A tyrosine on the last helix of the target is the most distinctive feature of this site: a broad aromatic ring with a polar tip, set among lysines. The target is profilin, a small protein best known for binding actin. The binder is a 63-residue minibinder, and two of its helices form the interface.

Target, profilin: MSHLQTLLLDTLLGTKHVDSAALIKLQERSLCVASPGFNVMPSDVRTLVNGFAKNPLQTRREGLYFREKDYKCVRADDYSLYAKNENTGVVVVKTHLYLLVATYTEGMYPSVCVEATEKLGEYLRKKGS

Starting binder: SIEEVEEFFDKGFELLLKIYFKLIEELGEEEKEKASKIFKKIFKIFDKEYEFFKKLAKEEEEQ

Structure prediction before any mutation:
Amino acid sequence: MSHLQTLLLDTLLGTKHVDSAALIKLQERSLCVASPGFNVMPSDVRTLVNGFAKNPLQTRREGLYFREKDYKCVRADDYSLYAKNENTGVVVVKTHLYLLVATYTEGMYPSVCVEATEKLGEYLRKKGS
Amino acid sequence: SIEEVEEFFDKGFELLLKIYFKLIEELGEEEKEKASKIFKKIFKIFDKEYEFFKKLAKEEEEQ
Repeated sequence: MSHLQTLLLDTLLGTKHVDSAALIKLQERSLCVASPGFNVMPSDVRTLVNGFAKNPLQTRREGLYFREKDYKCVRADDYSLYAKNENTGVVVVKTHLYLLVATYTEGMYPSVCVEATEKLGEYLRKKGS
Repeated sequence: SIEEVEEFFDKGFELLLKIYFKLIEELGEEEKEKASKIFKKIFKIFDKEYEFFKKLAKEEEEQ
């Protein structure tokens, strides 16, 4: 497990407003690493990767079925996808090589989860990742 | 070396982000706004230093 991958997940979880996190390899369409207990199935990986391949407006209309839950898409563009179901949510940020995935749940601030995920995604892009 | 620069800035970024979010948790709403603006500038400086040191390391390897 690379030092950078571990550092990213620890940073997200350390905010106390991220319940689970994962890194997905875009080209390979596969899970790279996930926080303990975050079970991301191959079908979930395909769902997230395809969410960025589609037109963002189509993603906003269709929502996101992820890990056996239907999430309403709150925002979708070429680089980010935010979706929520009641007090839970999924934040996905696209970089050159990865999708960075973070979730939040009851008692967590969605804005903190979003900002942390976006800042890490921006940093990854500056590294060429 | 470029690897040393990458490792230094990876750890620096993690620390900077942890400090930022801990500070925001402790502040009132008006103070959060001020802190957010200050840290936005700090992250910009961080990015500029990162690019600068990457260039230096690259130039040293290209003798």

The tyrosine is Y123 of the target. In the starting model, binder residues F9 and D10 hydrogen-bond to it through their backbones, D10 makes a further hydrogen bond to it, and F13, F46 and Y50 pack against it. Target lysines K119, K126 and K127 lie close by, while H17 and Y109 mark the far end of the site. All structures here are models, and every verdict on binding is computed, from how a structure prediction model judged the interface, not measured. Each candidate is compared with the template, the best design so far.

**Candidate 1: E6M**

The change was E6M, near the start of binder helix 1. In the template, E6 formed a salt bridge with target K127. The candidate is predicted to be strongly destabilizing to the complex, and the template stayed in place. M6 could not be placed reliably, so its contacts are unknown. Methionine has no charge to offer K127, which may be part of the cause.

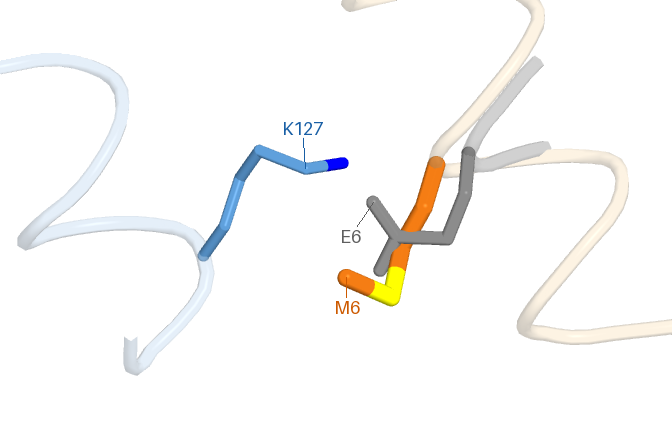
E6M laid onto the template's pose, with the old side chain in gray, the new one in orange and target K127 in blue. Only one of the repeated predictions is pictured each time, with dashes for its possible hydrogen bonds; the text counts only contacts that most of the models share.

**Candidate 2: E6Q**

The same binder residue, E6, with its salt bridge to target K127, was changed to glutamine. Predicted binding is greatly reduced, so the template was kept. Again the model gave no dependable position for the new side chain. Glutamine is close to glutamate in size but neutral, so the lost charge is a plausible reason.

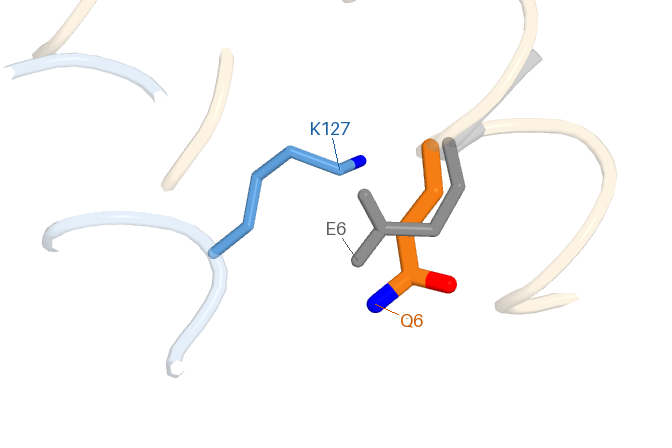
E6Q laid onto the template's pose, beside target K127.

**Candidate 3: E25Y**

E25 sits toward the other end of binder helix 1, where it hydrogen-bonded to target H17. The change was E25Y. It is predicted to be harmless, neither gain nor loss, and the template did not change. Y25 packed against target Y109 instead. Contact between two aromatic rings may have made up for the lost hydrogen bond.

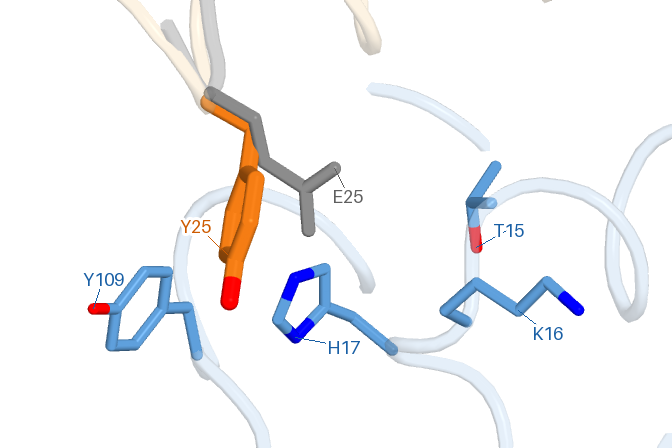
E25Y near target residues T15, K16, H17 and Y109.

**Candidate 4: K40D and K48D**

Two changes were made together on binder helix 2, K40D and K48D. Neither lysine had a steady contact with the target. The pair is a better predicted binder and became the new template. D40 came only marginally within reach of target K119, and D48 still touched nothing steadily. Acidic residues may suit a lysine-rich surface better than lysines do, but the two changes were not tested apart, so the credit cannot be divided.

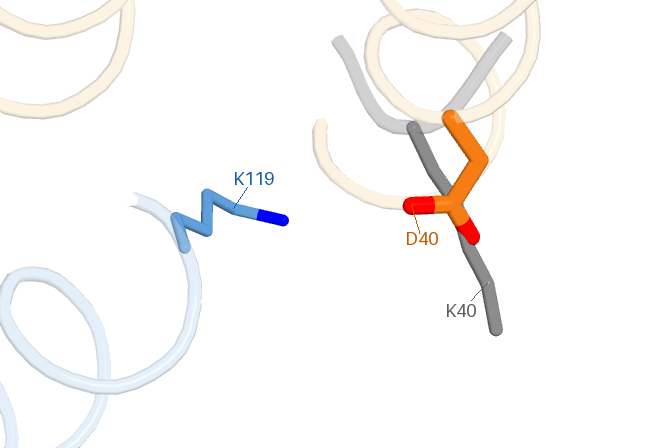
K40D beside target K119.

**Candidate 5: F43H**

F43, on binder helix 2, packed on target K119. The change was F43H. This candidate is a far poorer predicted binder, and the template stood. No reliable pose emerged for H43. Histidine is smaller and more polar than phenylalanine, so it may be a weaker substitute for a greasy ring here.

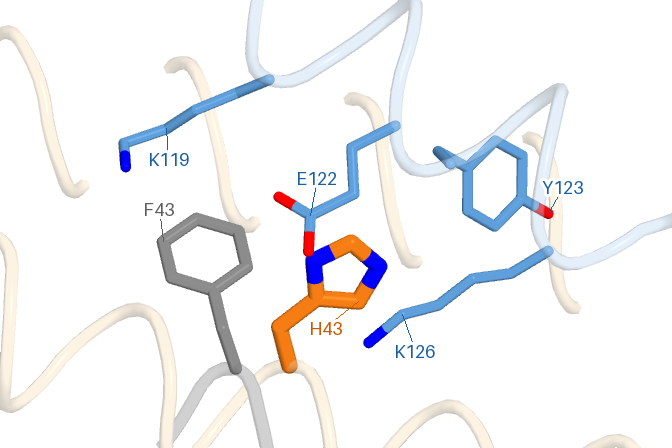
F43H near target residues K119, E122, Y123 and K126.

**Candidate 6: E14L**

On binder helix 1, E14 lay against target D10, two acidic residues close together. The change was E14L. Predicted binding is unchanged, and the template was retained. L14 packed on target L7 and T11, while the modelled contact between binder F46 and target Y123 disappeared. Removing a like-charge pair and adding a nonpolar contact might be expected to help, but any benefit may have been offset elsewhere.

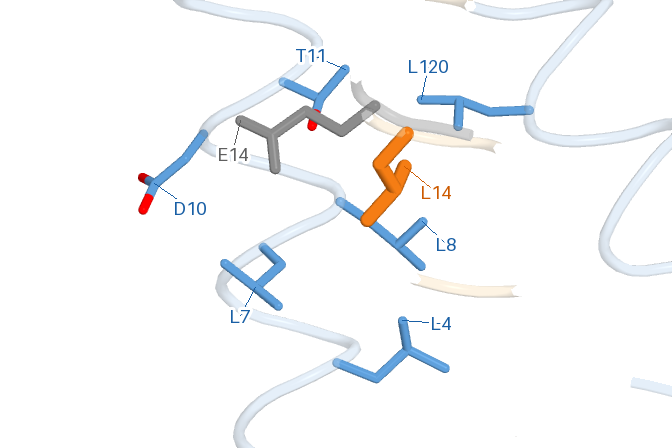
E14L among target residues L4, L7, L8, D10, T11 and L120.

**Candidate 7: D10N**

Binder D10 had the richest set of contacts in the template: hydrogen bonds to target H3 and Y123, packing on H3 and L7, a backbone hydrogen bond to Y123, and a salt bridge with K127. The change was D10N. It is predicted to be severely harmful, so the template remained. N10 had no trustworthy placement. Asparagine is nearly the same size but uncharged, so losing the attraction to K127 is a likely contributor.

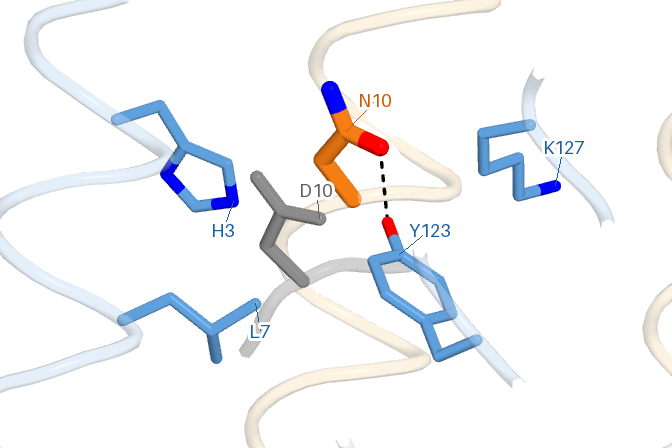
D10N near target residues H3, L7, Y123 and K127.

**Candidate 8: F21A**

F21, midway along binder helix 1, packed on target T15, V112, E115 and A116. The change was F21A. It is predicted to stabilize the complex by a large margin, and the candidate became the template. A21 kept only T15 and V112, while binder L17 gained T11, Y20 gained V112 and I24 gained Y109. The smaller side chain may let its neighbors settle closer, though contacts were also lost and the count alone does not explain so large a gain.

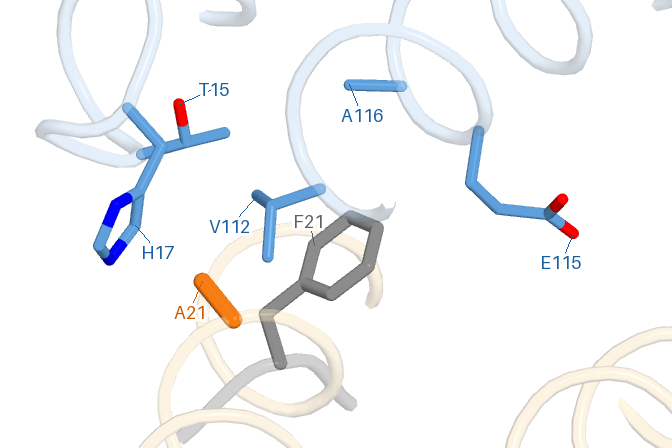
F21A near target residues T15, H17, V112, E115 and A116.

**Candidate 9: K32R**

K32, at the start of binder helix 2, packed on target S111. The change was K32R. The candidate is predicted to bind about as well as the template, which was kept. R32 packed on target Y109 instead. Both side chains are long and positively charged, which fits the lack of effect.

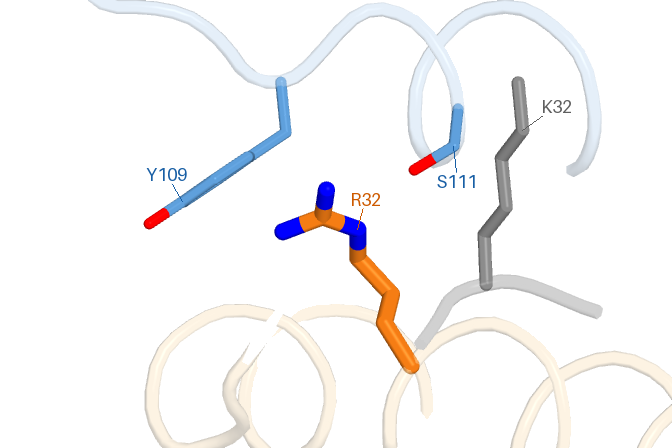
K32R near target residues Y109 and S111.

**Candidate 10: A21L and E25M**

Two changes on binder helix 1 were combined. A21 packed on target T15 and V112; E25 hydrogen-bonded to H17 and packed on H17 and Y109. They became A21L and E25M. The pair is a poorer predicted binder, and the template was not replaced. L21 packed on V112 and A116, and M25 on H17, Y109 and V112, but binder I24 lost Y109 and L17 lost T11. The bulkier residue at 21 may have disturbed its neighbors, yet the pair leaves the blame unassigned.

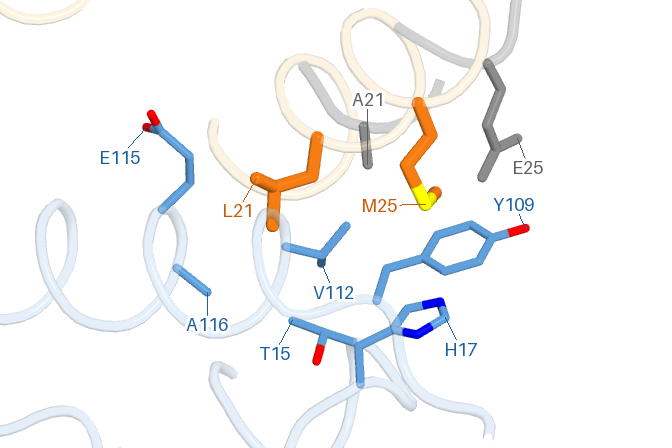
A21L and E25M, with the old binder laid onto the new pose, near target residues T15, H17, Y109, V112, E115 and A116.

**Candidate 11: D40Y**

By now D40 on binder helix 2 formed a salt bridge with target K119, though it also lay near the like-charged E115. The change was D40Y. It is predicted to destabilize the complex severely, and the template held. Y40 could not be positioned with any certainty. Tyrosine is neutral and cannot replace the salt bridge, a probable part of the loss.

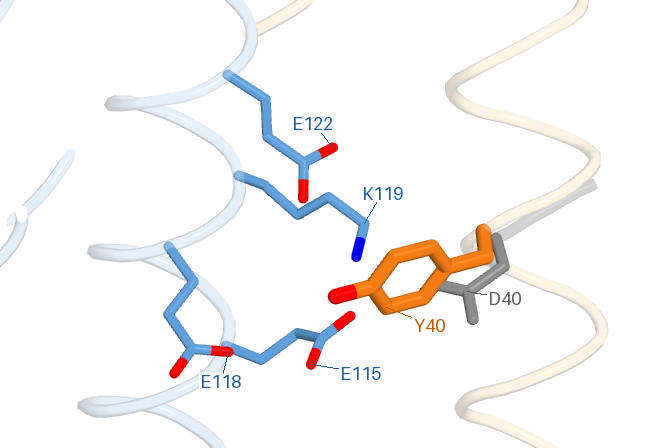
D40Y laid onto the template's pose, near target residues E115, E118, K119 and E122.

**Candidate 12: Y20V**

Y20, on binder helix 1, packed on target V112 and E115. The change was Y20V. Predicted binding is essentially unchanged, and the template carried on. V20 still packed on E115, while binder I24 gained S111 and F39 gained E115. A small nonpolar side chain seems to be enough here.

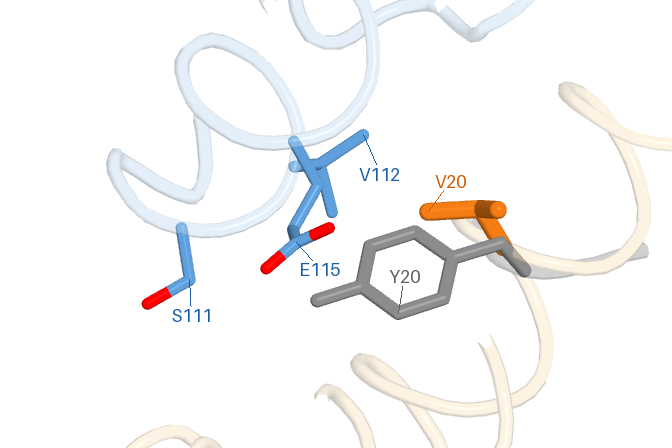
Y20V near target residues S111, V112 and E115.

**Candidate 13: D47F**

D47, on binder helix 2, packed on target K126. The change was D47F. This candidate is predicted to be helpful and became the new template. F47 packed on K119, E122, Y123 and K126, although some contacts of binder A21 and E29 were lost. A large aromatic ring can cover more of this patch, including Y123 and the nonpolar stems of the lysines, which may outweigh an acid's attraction to K126.

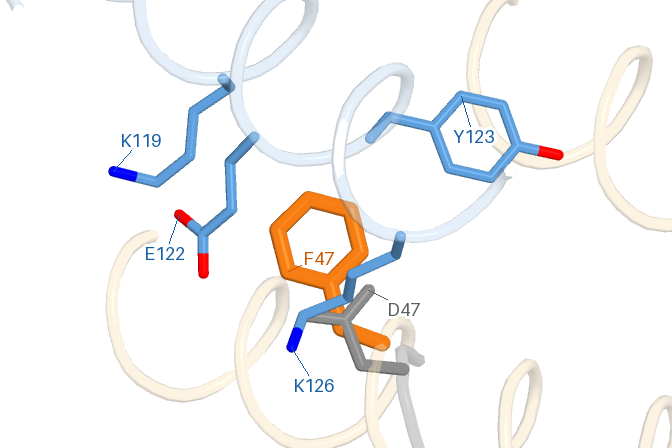
D47F among target residues K119, E122, Y123 and K126.

**Candidate 14: K18Q**

K18, on binder helix 1, packed on target G14. The change was K18Q. Predicted to be neutral, it left the template as it was. Q18 had no steady contact with the target. Glycine has no side chain to hold on to, so there was probably little to lose.

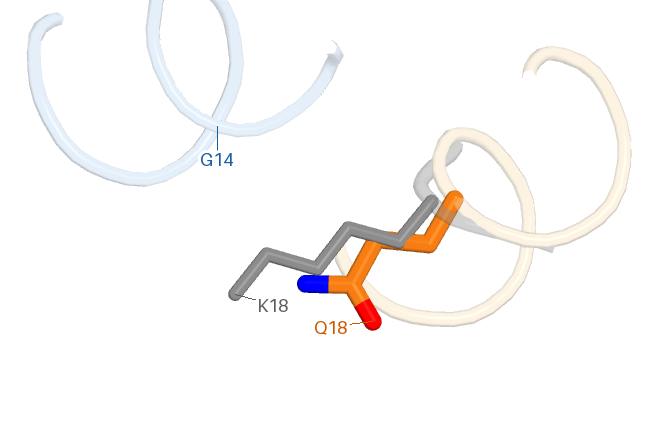
K18Q near target G14.

**Candidate 15: F46T**

F46, on binder helix 2, packed on target Y123. The change was F46T. Predicted binding is drastically reduced, so the template was kept. T46 touched nothing steadily, and the backbone hydrogen bond from binder F9 to Y123 also vanished. Threonine is too small and polar to replace an aromatic ring, a likely reason, although E14L had lost the modelled F46 contact without penalty.

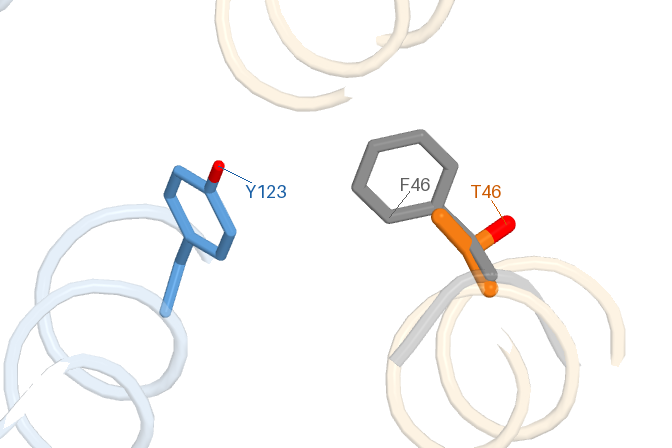
F46T beside target Y123.

**Candidate 16: Y20S and I24L**

Two changes on binder helix 1 came together: Y20S, where Y20 packed on target V112 and E115, and I24L, where I24 packed on V112. The pair is predicted to be harmful, and the template stayed. S20 had no steady contact, L24 kept V112, and binder F47 lost K119. Serine is small and polar, which may suit this spot less well than valine did, but I24L was never tried alone.

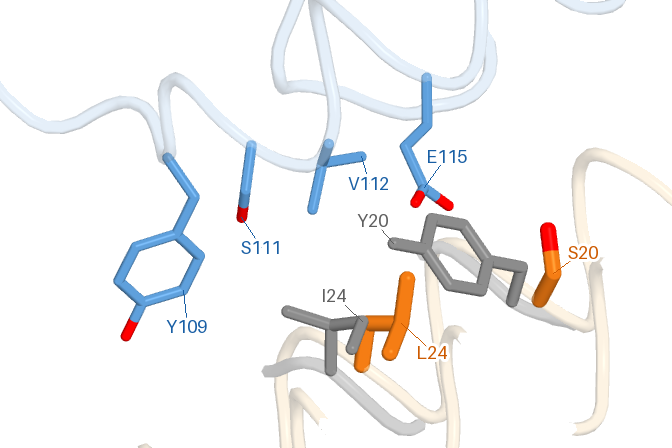
Y20S and I24L near target residues Y109, S111, V112 and E115.

**Candidate 17: E6F**

E6, still in its salt bridge with target K127, was changed to phenylalanine: E6F. The candidate is predicted to be on a par with the template, which was not replaced. F6 only grazed target Y123, and F9 lost its backbone hydrogen bond there, while binder E51 gained a salt bridge with K126. That new bridge may have compensated. The contacts do not settle why E6F was tolerated when E6M and E6Q, tried in an earlier template, were not.

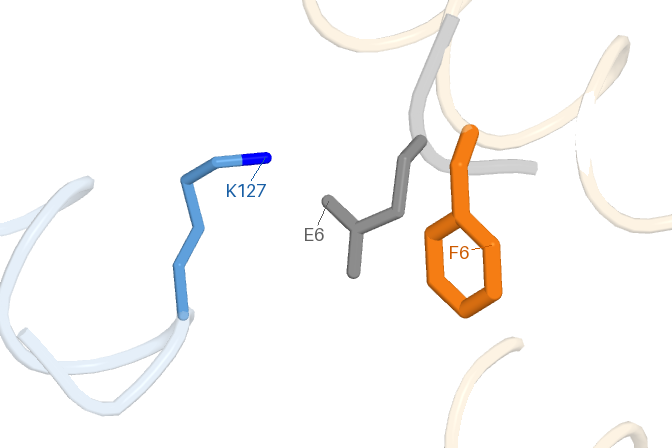
E6F near target K127.

**What this target wants**

The best design is the template that emerged from D47F. It carries K40D, K48D, F21A and D47F, and is a far better predicted binder than the starting design.

Final binder: SIEEVEEFFDKGFELLLKIYAKLIEELGEEEKEKASKIFDKIFKIFFDEYEFFKKLAKEEEEQ

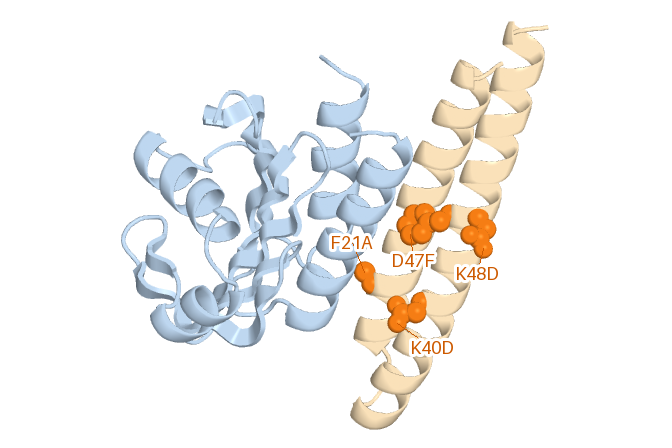
The whole final complex, with the target in pale blue, the binder in pale orange and the changed side chains as orange spheres.

The predictions favor a binder that surrounds target Y123 and meets the nearby lysines with acids and aromatic rings. Binder position 10 wants aspartate, since even neutral asparagine was costly. Positions 43 and 46 want phenylalanine; histidine at 43 and threonine at 46 both fared badly. Position 47 favors phenylalanine over aspartate, so a negative charge is not best everywhere near a lysine. At position 40, aspartate facing K119 is favored over tyrosine, while its advantage over lysine was seen only alongside K48D.

Position 21 favors alanine over phenylalanine; leucine there is doubtful, having been tried only with E25M. Position 20 tolerates tyrosine or valine, with serine suspect but untested alone. Position 6 is less clear: glutamate is the safe choice, methionine and glutamine looked poor, and phenylalanine passed in a later template. Positions 14, 18 and 32 accepted the single changes tried, as did 25 with tyrosine, so they leave more freedom. What to avoid, on these predictions, is neutralizing D10, shrinking the rings at 43 and 46, or restoring bulk at 21.